Side-chain recognition between an antibody Fv and a bacterial deaminase domain-containing protein

A helical protein surface poses a problem of both shape and solvation. Most of its backbone hydrogen-bonding groups are already paired, so a partner must rely largely on side chains, covering the nonpolar ones without stranding their polar neighbours away from water. The target here, a bacterial CMP/dCMP-type deaminase domain-containing protein (or possibly one domain of it), offered such a site, with valine, isoleucine and leucine interspersed among lysine, serine and asparagine. Nothing was measured at the bench: all structures and effects on binding described here were computed predictions.

Target sequence: MDEIQQYTALISEIIKKQSVILGPEIAILKARSVNGLMVDNDGKVTGVGNNPKETLQSLVDQYVELSGQIVKNALGSIFAKYPNITINK

Starting antibody Fv: VH: EVQLVESGGGLVQPGGSLRLSCAASGFTFSVYEMNWVRQAPGKGLEWVGQIFSSGFSYTTHYAESVKGRFTISRDDSKNSLYLQMNSLKTEDTAVYYCARLGGLPEEIEEYWGQGTTVTVSS VL: DIVMTQTPLSLSVTPGQPASISCKSSQSLLFNGRVTFLNWVLQKPGQSPQRLIYEVSNRDSGVPDRFSGSGSGTDFTLKISRVEAEDVGVYYCMQLLNLYTFGQGTKLEIK

In silico complex, binder last:
Amino acid sequence: MDEIQQYTALISEIIKKQSVILGPEIAILKARSVNGLMVDNDGKVTGVGNNPKETLQSLVDQYVELSGQIVKNALGSIFAKYPNITINK
Amino acid sequence: EVQLVESGGGLVQPGGSLRLSCAASGFTFSVYEMNWVRQAPGKGLEWVGQIFSSGFSYTTHYAESVKGRFTISRDDSKNSLYLQMNSLKTEDTAVYYCARLGGLPEEIEEYWGQGTTVTVSS
Amino acid sequence: DIVMTQTPLSLSVTPGQPASISCKSSQSLLFNGRVTFLNWVLQKPGQSPQRLIYEVSNRDSGVPDRFSGSGSGTDFTLKISRVEAEDVGVYYCMQLLNLYTFGQGTKLEIK
Repeated sequence: MDEIQQYTALISEIIKKQSVILGPEIAILKARSVNGLMVDNDGKVTGVGNNPKETLQSLVDQYVELSGQIVKNALGSIFAKYPNITINK
Repeated sequence: EVQLVESGGGLVQPGGSLRLSCAASGFTFSVYEMNWVRQAPGKGLEWVGQIFSSGFSYTTHYAESVKGRFTISRDDSKNSLYLQMNSLKTEDTAVYYCARLGGLPEEIEEYWGQGTTVTVSS
Repeated sequence: DIVMTQTPLSLSVTPGQPASISCKSSQSLLFNGRVTFLNWVLQKPGQSPQRLIYEVSNRDSGVPDRFSGSGSGTDFTLKISRVEAEDVGVYYCMQLLNLYTFGQGTKLEIK
């Protein structure tokens, strides 16, 4: 799986998890507010932009702003599937 | 097979210090938030604190009963979690568990170590 | 802090009879109208704690269907339809909405 595919898969899993917590409407709305991130009405990621690491960081920041500790506690198992991908503080 | 193995417990006098360790194996330790939970003799479970992954700047939170006296740290290169306990009180006497607590809303597997015993007494 | 209160603190049950444990939280554990952050944990004699039920009513892998969880908001119940000898131990409710807090525990014994 190439790097873009890994970022796409990871971002998709994060949006899916947040859709369960926040509801699909709010989760997709927040995802669409992230520059470079393309998400369809079903929550499918169709693009991650030219800087997927920055896109991922912005997405996580948006959800952390909204849901705080709940988001942080939920992400470990998702990131475990993608050991080469990290986020900054 | 996931394992969490605590060590470093023992007998210490009030006002003393002790450092507990937890060796993790069988999972990607570095991406999970980790917790310490304790149980005083004949008492219930009490959450002590947590440390997040590097992705969240190793942020820590503590129960009010230990804040300012206990410090949680981790070394992801050694798959190890630590609890530094200072200014110990007799009330800190307990079995201390290392745990990866499950998250919500989807099931995340939850694992506990066997515990290590800390006795604070004169 | 979210306070978790269990009743009873001790329960003695004849084998084959039902048991019921109540757990109340000081504030709603329902987040965003969608998810309730309440788990049940069992500690059998001489063992480490283990999760029994997650998100109010979902049994963990290997948990018999005689265990059922229910409730909403601030009021939760764990039921055992027919208590067996291996069910002895201390049952804790646990909130994970804001950090983690356990109830006091309910010790289940066979009489």

Residues of the antibody's heavy and light chains carry the prefixes H: and L:, and those without a prefix belong to the target. Numbering runs sequentially along each chain and follows no antibody convention.

In the starting model, the first complementarity-determining region of the heavy chain, CDR-H1, lay against Gly76, Ser77, Phe79 and Ala80, while CDR-H2 reached Val60, Val64, Lys72, Asn73 and Leu75. CDR-H3 covered Lys17, Val20, Ile21 and Ser77, with a salt bridge from H:Glu106 to Lys17. From the light chain, CDR-L1 met Ile70 and the stretch from Val20 to Gly23, and CDR-L3 touched Gln69. Each mutant carried one replacement and was compared with the parent sequence, meaning the best design up to that point.

1. L:Arg34→Leu, in CDR-L1, gave a large predicted loss. The arginine had donated a hydrogen bond to the backbone of Val20 while resting against Leu22 and Gly23. Near the end of a helix, backbone carbonyls are often free to accept such a bond. The leucine mutant could not be placed reliably, but its shorter side chain had no donor to offer, which plausibly accounted for the result.

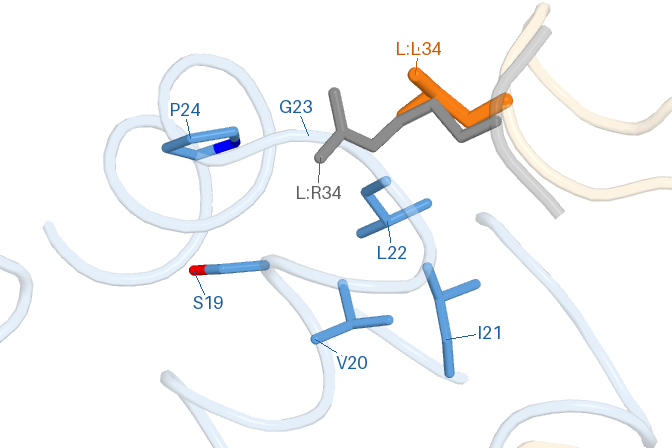
L:Arg34→Leu beside the target segment from Ser19 to Pro24, with the old side chain in gray, the new one in orange and target residues in blue. Each close-up shows one of several predicted models, with close polar atoms joined by dashes; the discussion ignores those that don't recur across predictions.

2. L:Phe37→Ile, in the same loop, was predicted to be damaging. The phenyl ring had lain against Ile70, and the model gave no dependable arrangement for its substitute. Since both side chains are nonpolar, the comparison suggested that the reach or flat face of the ring mattered in addition to its hydrophobicity.

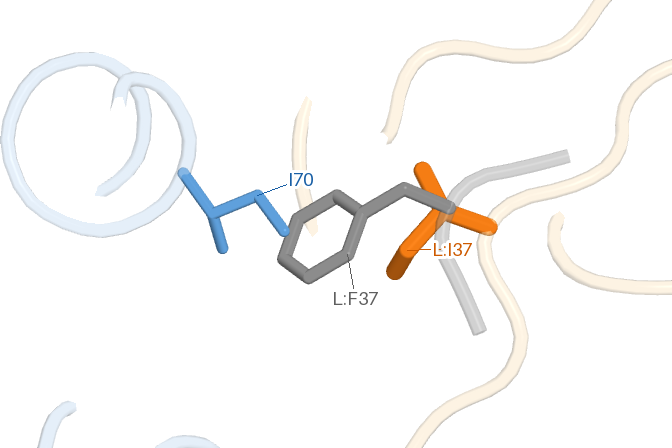
L:Phe37→Ile shown with target Ile70.

3. With H:Glu33→Asp, in CDR-H1, computed binding went down. The glutamate had only grazed Asn73, and the position of the aspartate was uncertain. The replacement kept the charge and drew it closer to the backbone by one methylene group, but so marginal a contact did not explain the loss.

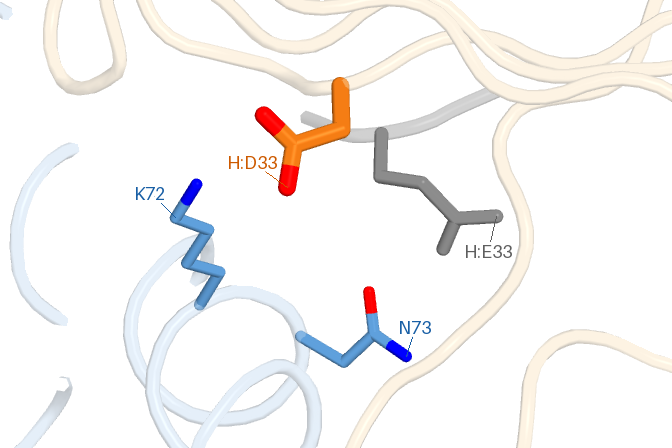
H:Glu33→Asp shown with target Lys72 and Asn73.

4. H:Pro105→Arg, in CDR-H3, was predicted to be severely damaging. Proline had nestled against Lys17, Val20 and Ile21, whereas no trustworthy geometry emerged for arginine. A compact ring that restrains the backbone had been exchanged for a long, flexible cation next to a target lysine. Crowding, charge repulsion and a looser loop could each have contributed.

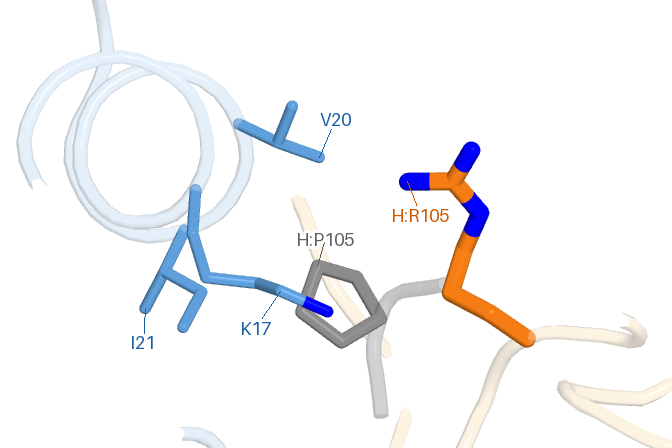
H:Pro105→Arg overlaid on the parent pose, with target Lys17, Val20 and Ile21.

5. H:Phe56→Ser, in CDR-H2, sent computed binding sharply down. The phenylalanine had occupied a patch formed by Val60, Val64, Leu75 and Lys72, whose methylene chain can also serve as a nonpolar surface. The mutant's binding mode remained unresolved. A small hydroxyl-bearing side chain would presumably have left much of this patch uncovered.

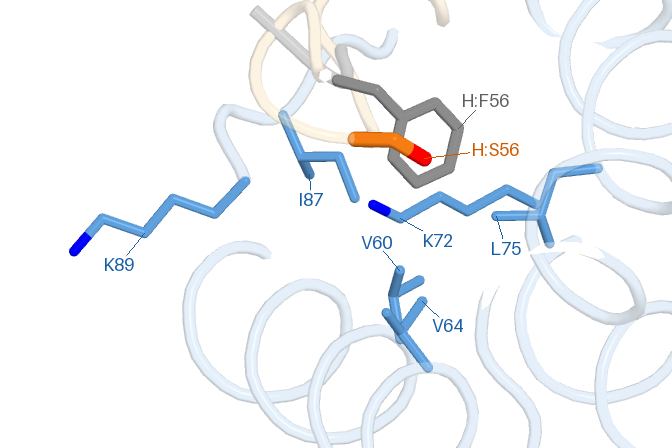
H:Phe56→Ser among target Val60, Val64, Lys72, Leu75, Ile87 and Lys89.

6. L:Asn32→Arg, in CDR-L1, brought a large predicted gain. Asparagine had formed a hydrogen bond to the backbone of Leu22, and arginine gave up that bond to lie against the same residue. An exposed hydrogen bond can be worth little because water competes for both partners, so the longer side chain may have gained more through surface contact than it surrendered. This mutant became the parent sequence.

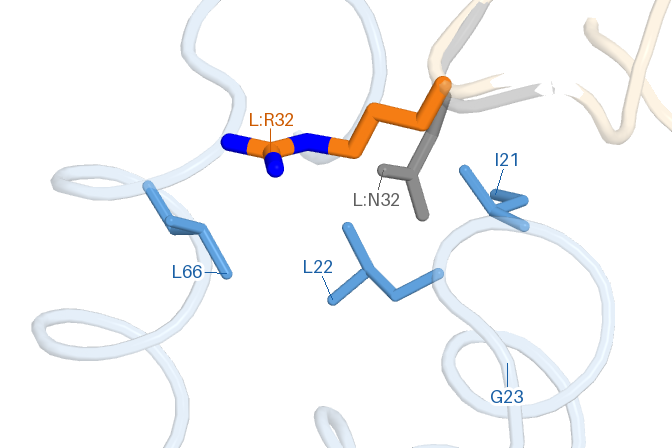
L:Asn32→Arg with target Ile21, Leu22, Gly23 and Leu66.

7. H:Phe56→Met produced a large predicted loss against the new parent. In that parent's model the ring touched Val60, Lys72 and Ile87, a somewhat different set of neighbours from those at the start. Methionine could not be assigned a firm position. It retained nonpolar character and much of the bulk, which suggested that a flexible chain was a poor substitute for a rigid ring on this patch.

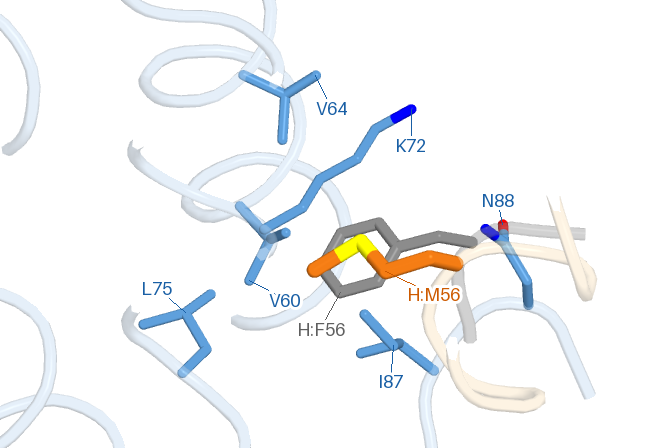
H:Phe56→Met overlaid on the parent pose, with target Val60, Val64, Lys72, Leu75, Ile87 and Asn88.

8. After L:Arg32→Val, computed binding fell steeply. The arginine had rested on Leu22, and the model settled on no clear placement for valine. Although a nonpolar residue might seem a natural partner for leucine, valine is short and branches close to the backbone. Both it and asparagine fared much worse than arginine, pointing to a need for length, or perhaps positive charge, at this position.

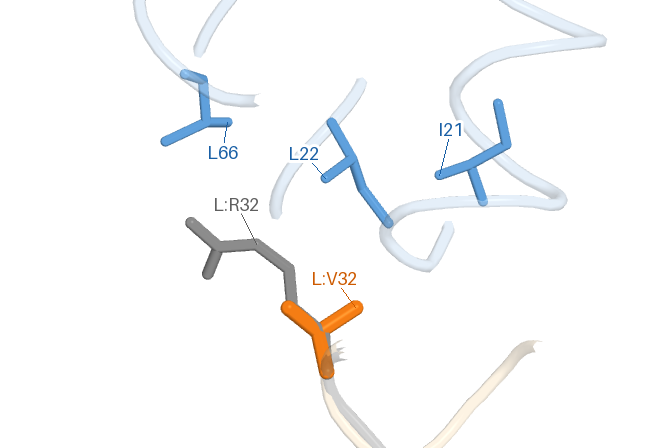
L:Arg32→Val with target Ile21, Leu22 and Leu66.

9. H:Phe52→Thr, in CDR-H2, was predicted to be strongly damaging. The ring had pressed against Lys72, while threonine merely brushed Gln69 and Lys72. Contacts also shifted elsewhere: H:Gln50 gained a hydrogen bond to Gln69 and H:Leu104 came against Lys17 and Ile21, but the backbone of H:Gly55 lost its hydrogen bond to Asn88 and H:Pro105 parted from Lys17. The new interactions apparently did not make up for the missing ring and the other losses.

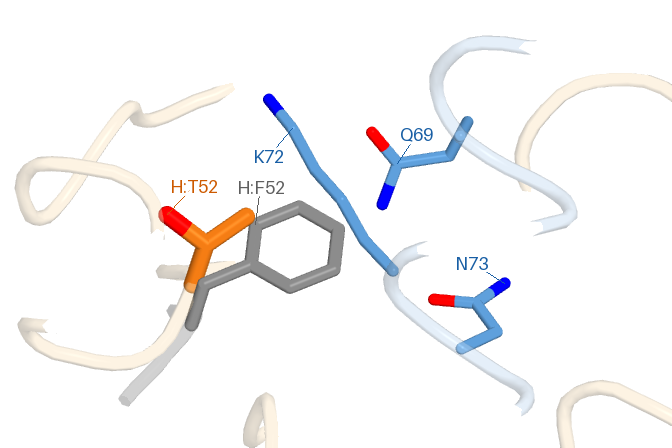
H:Phe52→Thr with target Gln69, Lys72 and Asn73.

10. H:Phe56→Gln led to a heavy predicted loss. The parent's contacts with Val60, Lys72 and Ile87 had no well-defined counterpart in the mutant. Glutamine has reasonable length, but its amide is costly to remove from water and bury against aliphatic groups. Like serine and methionine, it also lacked the broad aromatic face that this patch seemed to prefer.

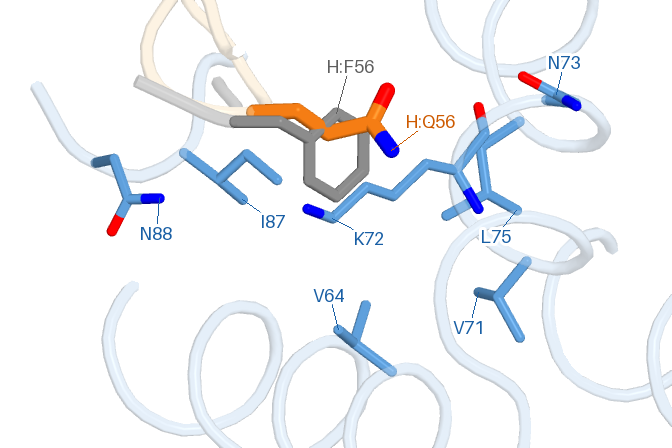
H:Phe56→Gln overlaid on the parent pose, with target residues including Val64, Val71, Lys72, Leu75 and Ile87.

11. For H:Phe52→Trp, computed binding went far down. Phenylalanine had lain on Lys72, and the tryptophan mutant yielded no reliable bound arrangement. Aromatic character alone was therefore insufficient in the model, possibly because the larger indole could not fit between the loop and the helix. Taken with the threonine result, this implied a narrow preference for size and shape.

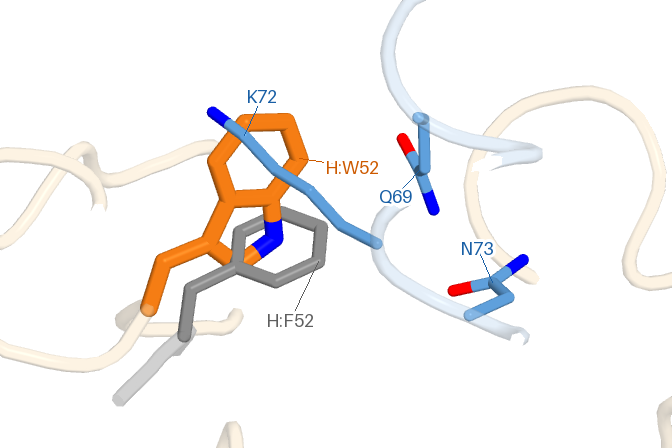
H:Phe52→Trp beside target Gln69, Lys72 and Asn73.

12. L:Phe31→Leu, in CDR-L1, incurred a large predicted loss. The phenylalanine had bridged Ile21 and Ile70, which belong to separate helical segments of the target. Where the leucine would sit was left in doubt. It may have been too small to span both residues, echoing the earlier exchange of a ring for an aliphatic group at L:Phe37.

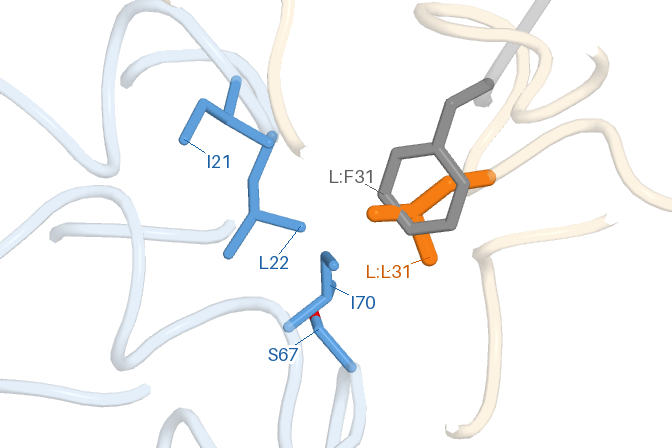
L:Phe31→Leu with target Ile21, Leu22, Ser67 and Ile70.

13. H:Ile108→Glu, in CDR-H3, was predicted to be advantageous. The isoleucine had touched Ser77 in the starting model but made no consistent target contact in the current parent. Glutamate both lay against Ser77 and formed a hydrogen bond with it. A carboxylate is a good acceptor for a serine hydroxyl, so the benefit probably came from giving this polar residue a matching partner. The replacement joined L:Arg32 in the parent sequence.

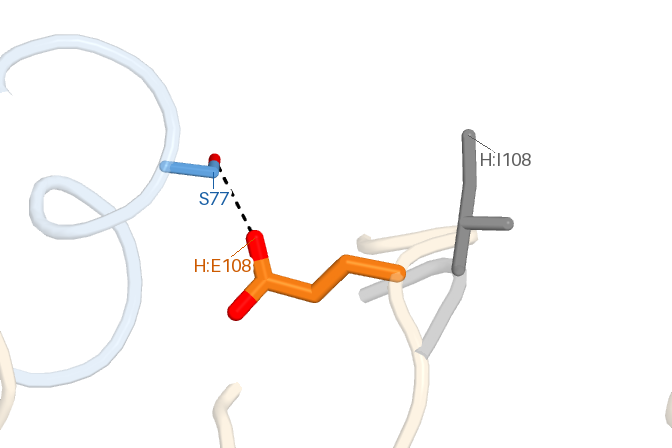
H:Ile108→Glu shown with target Ser77.

14. With H:Tyr32→Phe, in CDR-H1, computed binding went up. Both rings covered Gly76, Ser77 and Ala80, small residues that allow a flat side chain to approach the helix closely. The unchanged contacts did not explain the gain, although removing the hydroxyl may have lowered the cost of shedding water. This replacement was also carried forward.

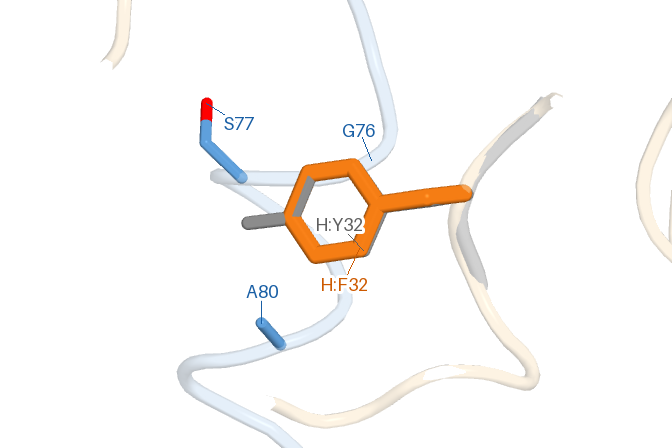
H:Tyr32→Phe with target Gly76, Ser77 and Ala80.

15. H:Phe56→Ala was predicted to be highly damaging. Alanine kept the contact with Lys72 but no longer reached Val60 or Ile87. Trimming the side chain to a methyl group thus supported the inference that the ring served to extend across the nonpolar residues beside the lysine. The parent sequence was retained.

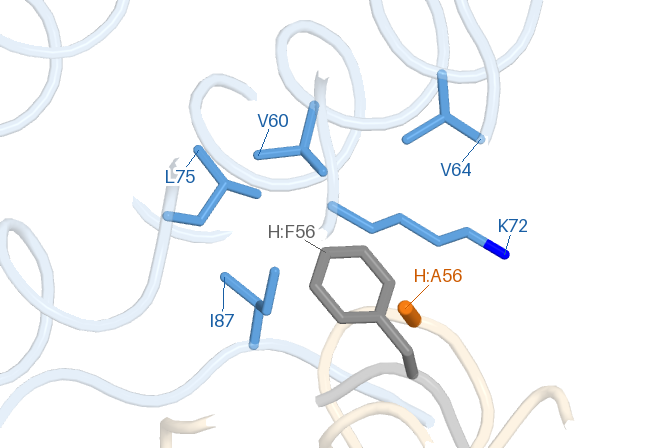
H:Phe56→Ala among target Val60, Val64, Lys72, Leu75 and Ile87.

The best design of the series combined L:Asn32→Arg, H:Ile108→Glu and H:Tyr32→Phe. It showed a large predicted gain over the starting Fv, and its interface was modelled with confidence.

Final sequence: VH: EVQLVESGGGLVQPGGSLRLSCAASGFTFSVFEMNWVRQAPGKGLEWVGQIFSSGFSYTTHYAESVKGRFTISRDDSKNSLYLQMNSLKTEDTAVYYCARLGGLPEEEEEYWGQGTTVTVSS VL: DIVMTQTPLSLSVTPGQPASISCKSSQSLLFRGRVTFLNWVLQKPGQSPQRLIYEVSNRDSGVPDRFSGSGSGTDFTLKISRVEAEDVGVYYCMQLLNLYTFGQGTKLEIK

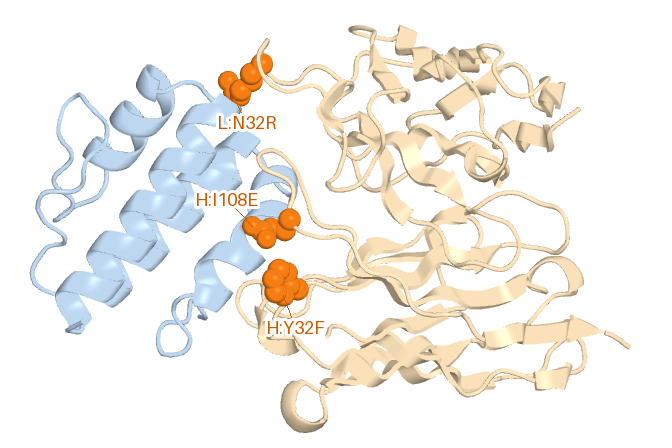
The whole final complex, with the target in pale blue, the antibody in pale orange and the side chains that differ from the start as orange spheres.

Against this target, the predictions favored aromatic rings of a particular size laid across the helical surface. Phenylalanine was preferred to every alternative tried at H:56, against Val60, Lys72 and Ile87, and at H:52, against Lys72 and Asn73. The same held at L:31, spanning Ile21, Ser67 and Ile70, and at L:37, on Ile70. At H:32, over Gly76, Ser77 and Ala80, the ring did better without a hydroxyl.

Around these rings, the models favored long polar side chains: arginine at L:34 for hydrogen bonding to the backbone of Ser19 and Val20, arginine at L:32 to lie along Leu22, and glutamate at H:108 to pair with Ser77. Glutamate was also preferred to aspartate at H:33, beside Asn73, while the surface formed by Lys17, Val20 and Ile21 suited a compact proline at H:105. The changes to avoid, on these predictions, were exchanging the contact rings for aliphatic or polar groups, enlarging H:Phe52 to tryptophan, shortening the CDR-L1 arginines, and putting a long cation in place of the proline next to Lys17.